The target is a DUF3757 domain-containing protein from Alphaproteobacteria, or possibly one domain of it. Its binding site combines a helical surface with strands and their neighbouring loops.

Target sequence: MLKLLSSATFVTLLALSSPVMANPFFGGPNEASCVTAADASAKQYEHEQKIIWGKMGGSIQEFKQQRYFVSSRGQCLLDVKFKIAQKGRVVTTRYLVDAFERRIYGTFYDVGNSNARPLTCNYGVNFNEAGQCANESEFESVIAQLVN

The starting design, a 93-residue minibinder: NEEEREEDLKEYLEAYIMQLEVRLEVYKKPPSPNGGGSDPPNSEFYKKAAKRIEEAKEKLKKPKNRDEALFELSNYLSQIIRLLQEIINEKKK

In silico complex, binder last:
Amino acid sequence: MLKLLSSATFVTLLALSSPVMANPFFGGPNEASCVTAADASAKQYEHEQKIIWGKMGGSIQEFKQQRYFVSSRGQCLLDVKFKIAQKGRVVTTRYLVDAFERRIYGTFYDVGNSNARPLTCNYGVNFNEAGQCANESEFESVIAQLVN
Amino acid sequence: NEEEREEDLKEYLEAYIMQLEVRLEVYKKPPSPNGGGSDPPNSEFYKKAAKRIEEAKEKLKKPKNRDEALFELSNYLSQIIRLLQEIINEKKK
């Protein structure tokens, strides 16, 4: 049952693979434009998460971000992680995104309760080639593979 | 416990729908009035994305079959994300 739910969520996040090379940043893909795009994307995610958790009775306790410029593919990958205090527990919500194309490559969501596994831990670049991970360490391993 | 995990999943999906709503609302507001992109997007993509968000909310309220409803919701979310990207591409034209 829960595997199907994770798979369904997983499929949704991966259906947005786009080969669009055009982006709002002049000079084409490079490390400097990646810094700019990643900062803007991180601020957008922070803005969104503040609104969401404000409505759901939670508060952001931690916000971390890590940027990667993958020169071989001209990609700007952004790993953003939030820890939210809600209902007496700490929710972890994490995204791996392409900051140039504004596409989600992976999600991790864990409610920090008695359950040992996350609600979602998924990644991939194609709708039918989506993968799942079992925990945050595996999610981090996927990031490492994608960034070389 | 399975019932607790299902409730947590529903909250996750609600949070994700809210995230898409917030993102869509950003595209309602026109850019600076000194440029050609001053109008809010009346594009077919914006209208479709808004409709898919509302359909996702309704599906989450009363799923007919738990697995089927979550699969359909996954499809709506995928379509919304793609439509948001098309709105971004429209603004760059």

Every structure and outcome here is computed, and none has been tested by experiment.

The binder's first helix runs from the target's Arg117 and Leu119, past Met56 and Ile52, to Glu48, while its third helix reaches the target's Arg102. Each variant is made from, and compared with, the working design, our best so far.

Will R23H with L70S let the binder engage the target more strongly?

Prediction: No, less strongly. The binder's Arg23 forms a salt bridge with the target's Glu48, where histidine makes a hydrogen bond. Ser70 loses leucine's faint touch on the target's Leu5, and the binder shifts. Either substitution could be responsible, and we keep neither.

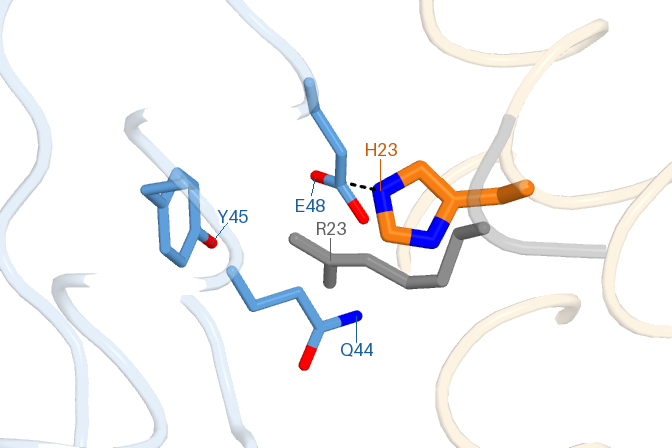
R23H beside the target's Gln44, Tyr45 and Glu48, with the old side chain gray, the new one orange and target residues blue. Here and below, any dashes link polar atoms that lie close in one sampled model; the text follows the consensus of the predictions, so the two can differ.

How would Y12R change the interaction with the target?

Prediction: It would weaken it greatly. The binder's Tyr12 rests against the target's Tyr109 and Thr120, but with arginine there is no reliable model of the complex. A flexible, positive chain is probably a poor substitute for a ring here, so Tyr12 stays.

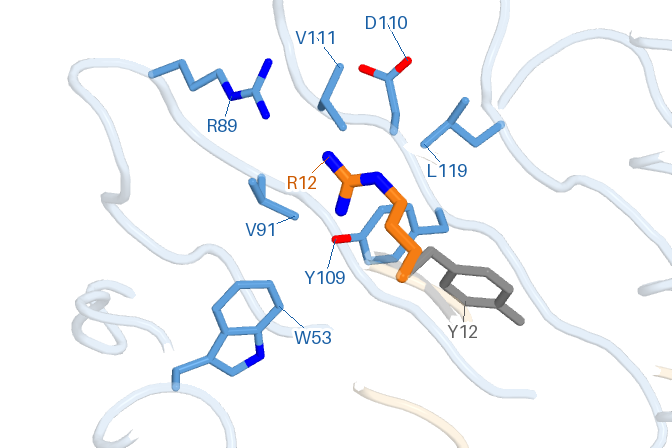
Y12R overlaid on the earlier pose, near the target's Arg89, Tyr109 and Leu119.

Is the variant with L9I and Y16I a weaker or stronger partner for the target?

Prediction: Apparently neither. Binder position 9 grazes the target's Leu119 with either side chain. As the pose moves, position 16 trades contact with the target's Leu13 for a brush with Tyr95. Both positions seem tolerant, and the working design stands.

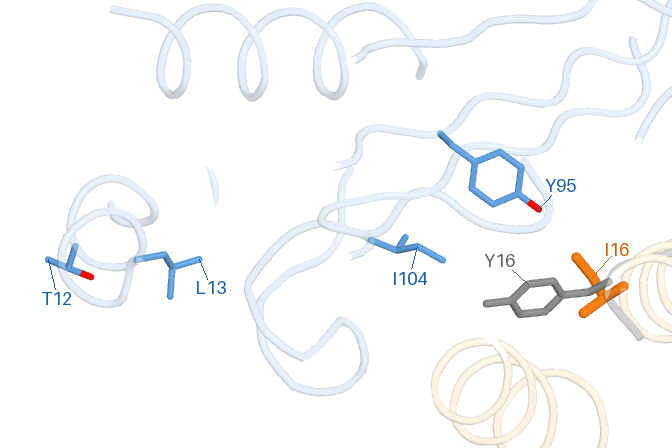
Y16I near the target's Leu13 and Tyr95.

Will R23Q let the binder engage the target more strongly?

Prediction: No, less strongly. Binder position 23 leaves the target's Glu48 and hydrogen-bonds to Tyr45 and the Arg102 backbone instead. In the shifted pose, the binder's Gln19 also loses its bond to the target's Tyr95. The new contacts apparently do not repay these losses, so we discard the variant.

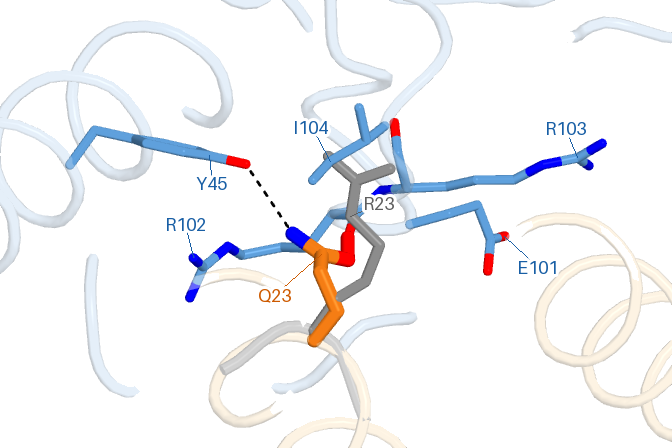
R23Q near the target's Tyr45, Arg102 and Ile104, with the old binder overlaid on the new pose.

How would R66K change the interaction with the target?

Prediction: It would strengthen it. Neither arginine nor lysine at this third-helix position holds a lasting contact with the target. The pose shifts, but the contacts do not explain the gain. Lys66 enters the working design.

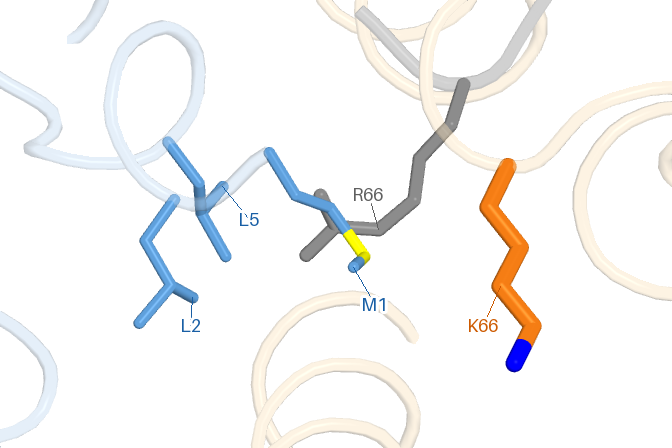
R66K with the target's Met1, Leu2 and Leu5.

Is the variant with Y12H and M18I a weaker or stronger partner?

Prediction: Stronger, it appears. The binder's His12 keeps a ring against the target's Tyr109 and Thr120, adds contact with Leu119 and hydrogen-bonds to Thr120. The binder's Ile18, like the methionine it replaces, lies against the target's Ile52, Lys55 and Met56. A compact, polar ring plausibly suits position 12, but the pose also moves and the two substitutions cannot be separated. Both are carried forward.

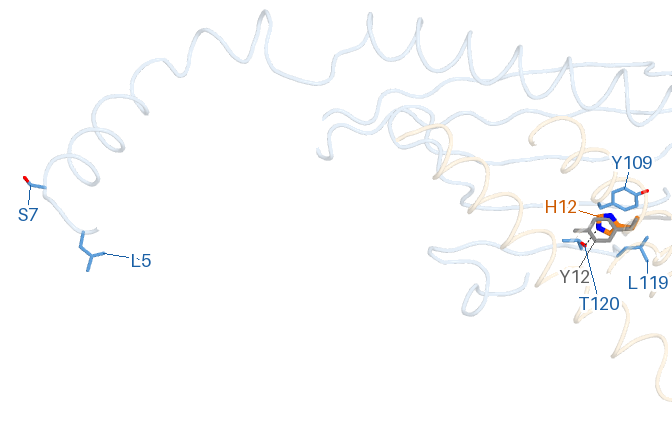
Y12H against the target's Tyr109, Leu119 and Thr120.

Will E4Q with R23H let the binder engage the target more strongly?

Prediction: Yes, more strongly. The binder's Gln4 just reaches the target's Arg89, where glutamate had no steady contact. His23 again replaces the salt bridge to the target's Glu48 with a hydrogen bond, so that charge pair seems dispensable. Since R23H fared worse with L70S in the starting design, the accompanying substitution or the background evidently matters. We keep both.

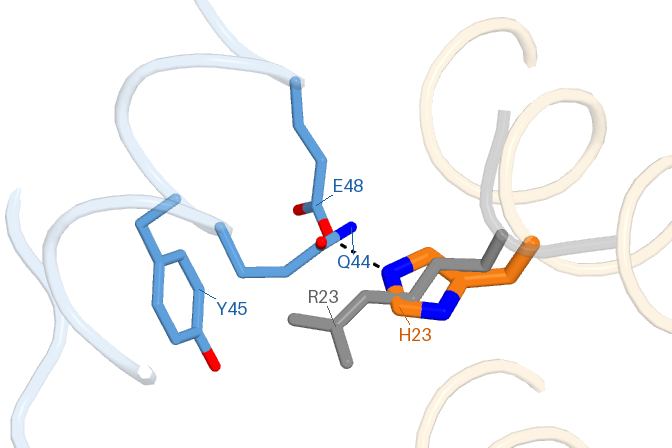
R23H beside the target's Gln44, Tyr45 and Glu48.

How would Q19K change the interaction?

Prediction: It would weaken it. The binder's Gln19 hydrogen-bonds to the target's Glu48 and Tyr95. Lysine makes a salt bridge with Glu48 but lets go of Tyr95, which bonds to the binder's Tyr16 instead. An amide, able to both donate and accept hydrogen bonds, seems to fit better, and Gln19 stays.

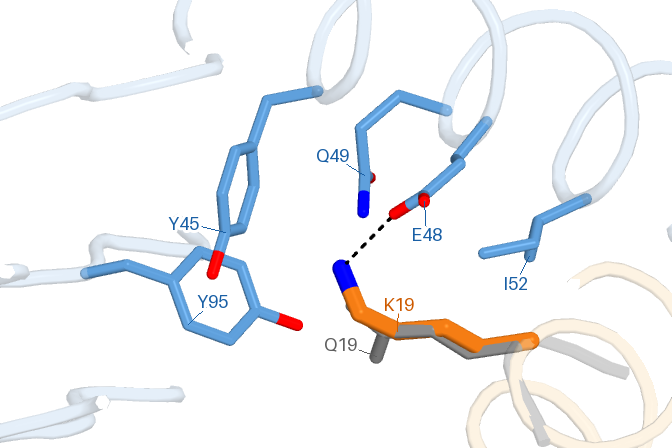
Q19K near the target's Glu48, Ile52 and Tyr95, with the old binder overlaid on the new pose.

Is the variant with I81N and N89Y a weaker or stronger partner?

Prediction: Much weaker, it appears. The binder's Ile81 nestles against the target's Thr107 and Phe127, whereas polar asparagine only skims Thr107. Binder position 89 makes no steady contact either way, but Gln85 loses its bond to the target's Arg102 backbone. Lost hydrophobic contact may contribute, and we drop both substitutions.

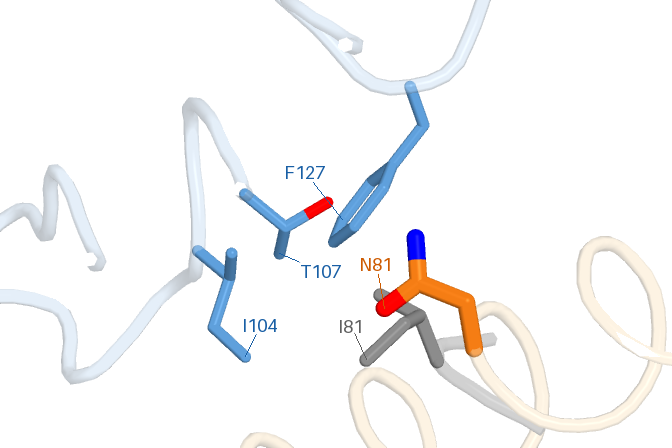
I81N near the target's Ile104, Thr107 and Phe127.

Will R82L with Q85Y let the binder engage the target more strongly?

Prediction: No, far less strongly. The binder's Leu82 meets the target's Phe127, where arginine only brushed Asn126 and Asn128. Tyr85 leans on the target's Ile104 and Phe127, but glutamine's hydrogen bonds to the Arg102 and Ile104 backbone are gone. Added hydrophobic contact apparently cannot replace them, so the pair is set aside.

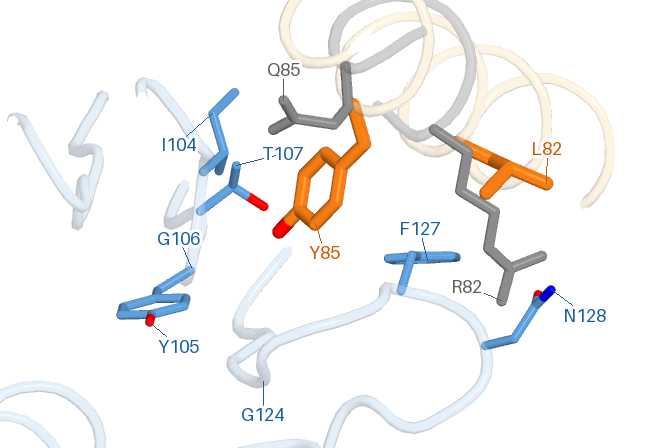
Q85Y and R82L near the target's Ile104, Thr107 and Phe127.

How would E44K with N89Y change the interaction?

Prediction: It would weaken it sharply. Binder position 44, in the second helix, stays clear of the target, and Tyr89 only grazes the target's Arg102. Yet the binder's Ile81, Gln85 and Lys92 all lose contacts. The cost may be indirect, through a loosened third helix, and we keep neither substitution.

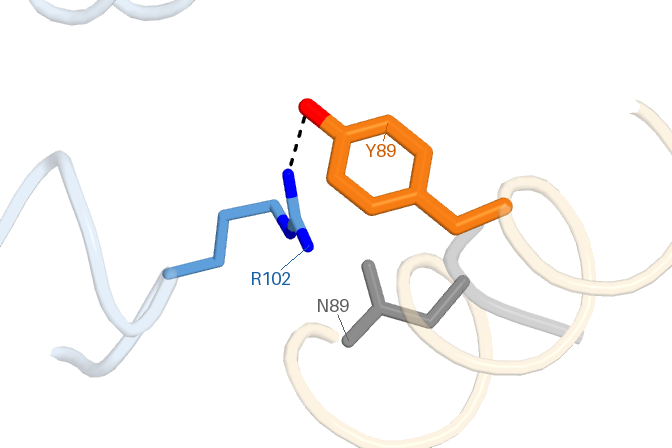
N89Y near the target's Arg102, with the old binder overlaid on the new pose.

Is the variant with N75E and I81N a weaker or stronger partner?

Prediction: Far weaker, it appears. Binder position 75 has no steady contact before or after. Asn81 again gives up the target's Phe127, the pose shifts, and the binder's Gln85 loses its bond to the target's Arg102. The recurrence points to I81N, though it is never tried alone. The working design is unchanged.

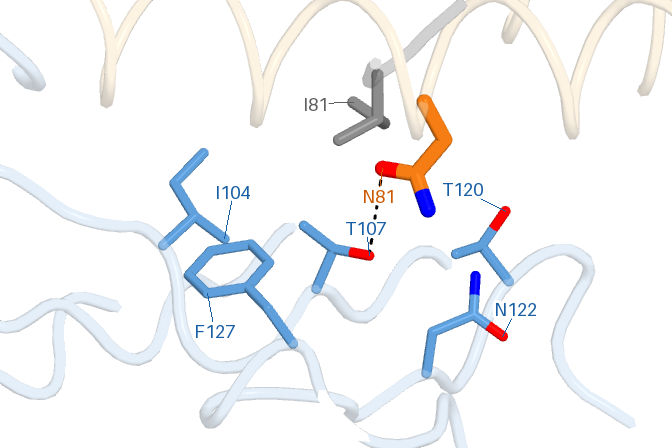
I81N near the target's Thr107, Asn122 and Phe127.

Will S74Q let the binder engage the target more strongly?

Prediction: No, about as strongly. Serine makes no lasting contact, and the longer glutamine just reaches the target's Arg117 and Leu119, probably too lightly to matter. Ser74 stays.

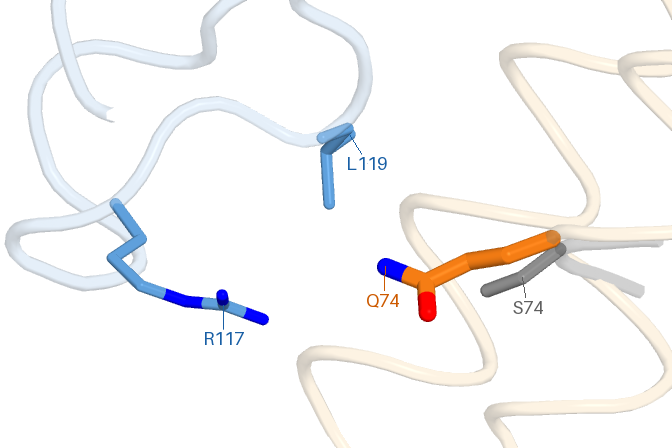
S74Q near the target's Arg117 and Leu119.

How would R82E change the interaction?

Prediction: It likely wouldn't change it. Arginine and glutamate both merely skim the target's loop at Asn126. That even charge reversal is tolerated suggests Q85Y was the costlier half of the earlier pair, though R82L alone is untested. We retain Arg82.

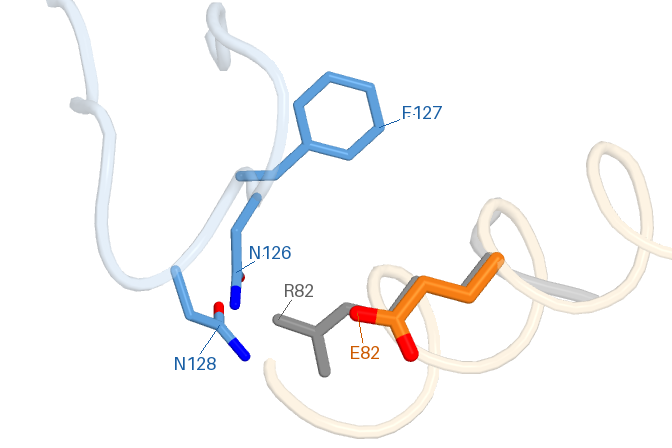
R82E near the target's Asn126, Phe127 and Asn128.

Is the variant with R5T and D8N a weaker or stronger partner?

Prediction: Much weaker, it appears. The binder's Arg5 hydrogen-bonds to the backbone of the target's Arg117 and Pro118, despite the like charge nearby, and its Asp8 forms a salt bridge with the target's Arg89. Threonine is much shorter and asparagine uncharged, and no trustworthy pose emerges. Either loss could matter, and both are rejected.

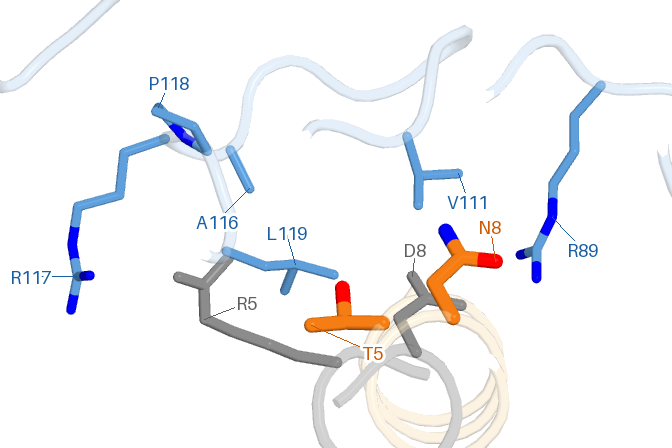
R5T and D8N overlaid on the earlier pose, near the target's Arg89, Arg117 and Pro118.

Will R5Y with I18V let the binder engage the target more strongly?

Prediction: No, far less strongly. Tyr5 keeps contact with the target's Leu119 but loses arginine's backbone bonds. The smaller Val18 touches the target's Ile51 but no longer Met56. Both variants lacking the binder's Arg5 fare poorly, which suggests it is an anchor, although neither isolates it. We keep neither substitution.

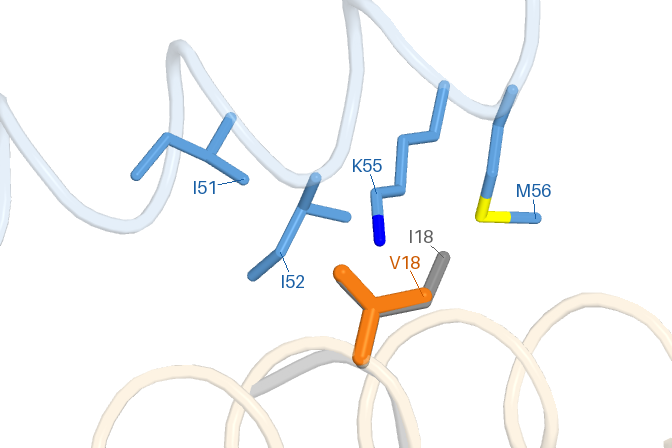
I18V beside the target's Ile51, Ile52, Lys55 and Met56.

The best design overall carries E4Q, Y12H, M18I, R23H and R66K. It is predicted to bind far better than the start, with a confidently modelled interface.

Final sequence: NEEQREEDLKEHLEAYIIQLEVHLEVYKKPPSPNGGGSDPPNSEFYKKAAKRIEEAKEKLKKPKNKDEALFELSNYLSQIIRLLQEIINEKKK

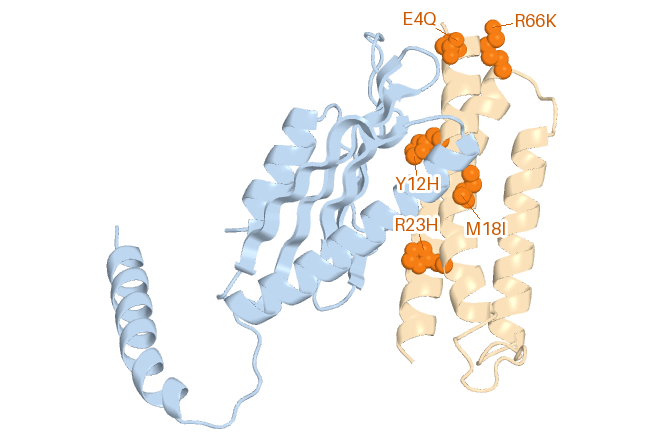
The final complex, with the target pale blue, the binder pale orange and side chains that differ from the start as orange spheres.

What, then, does this target want? On the binder's first helix, the predictions favor Arg5 for the backbone of the target's Arg117 and Pro118, acids at 8 and 11 facing its Arg89, and a ring such as histidine at 12 against its Tyr109 and Thr120. They also favor a hydrophobic side chain at 18 that reaches the target's Met56, glutamine at 19 linking its Glu48 and Tyr95, and a residue at 23 that stays bonded to that glutamate.

On the third helix, they favor hydrophobic Ile81 against the target's Thr107 and Phe127, and Gln85 bonded to the backbone of its Arg102 and Ile104. They disfavor arginine at binder position 12, lysine at 19 and glutamine at 23. On the evidence of paired substitutions only, they also argue against replacing Arg5, putting asparagine at 81, or placing tyrosine at 85 or 89.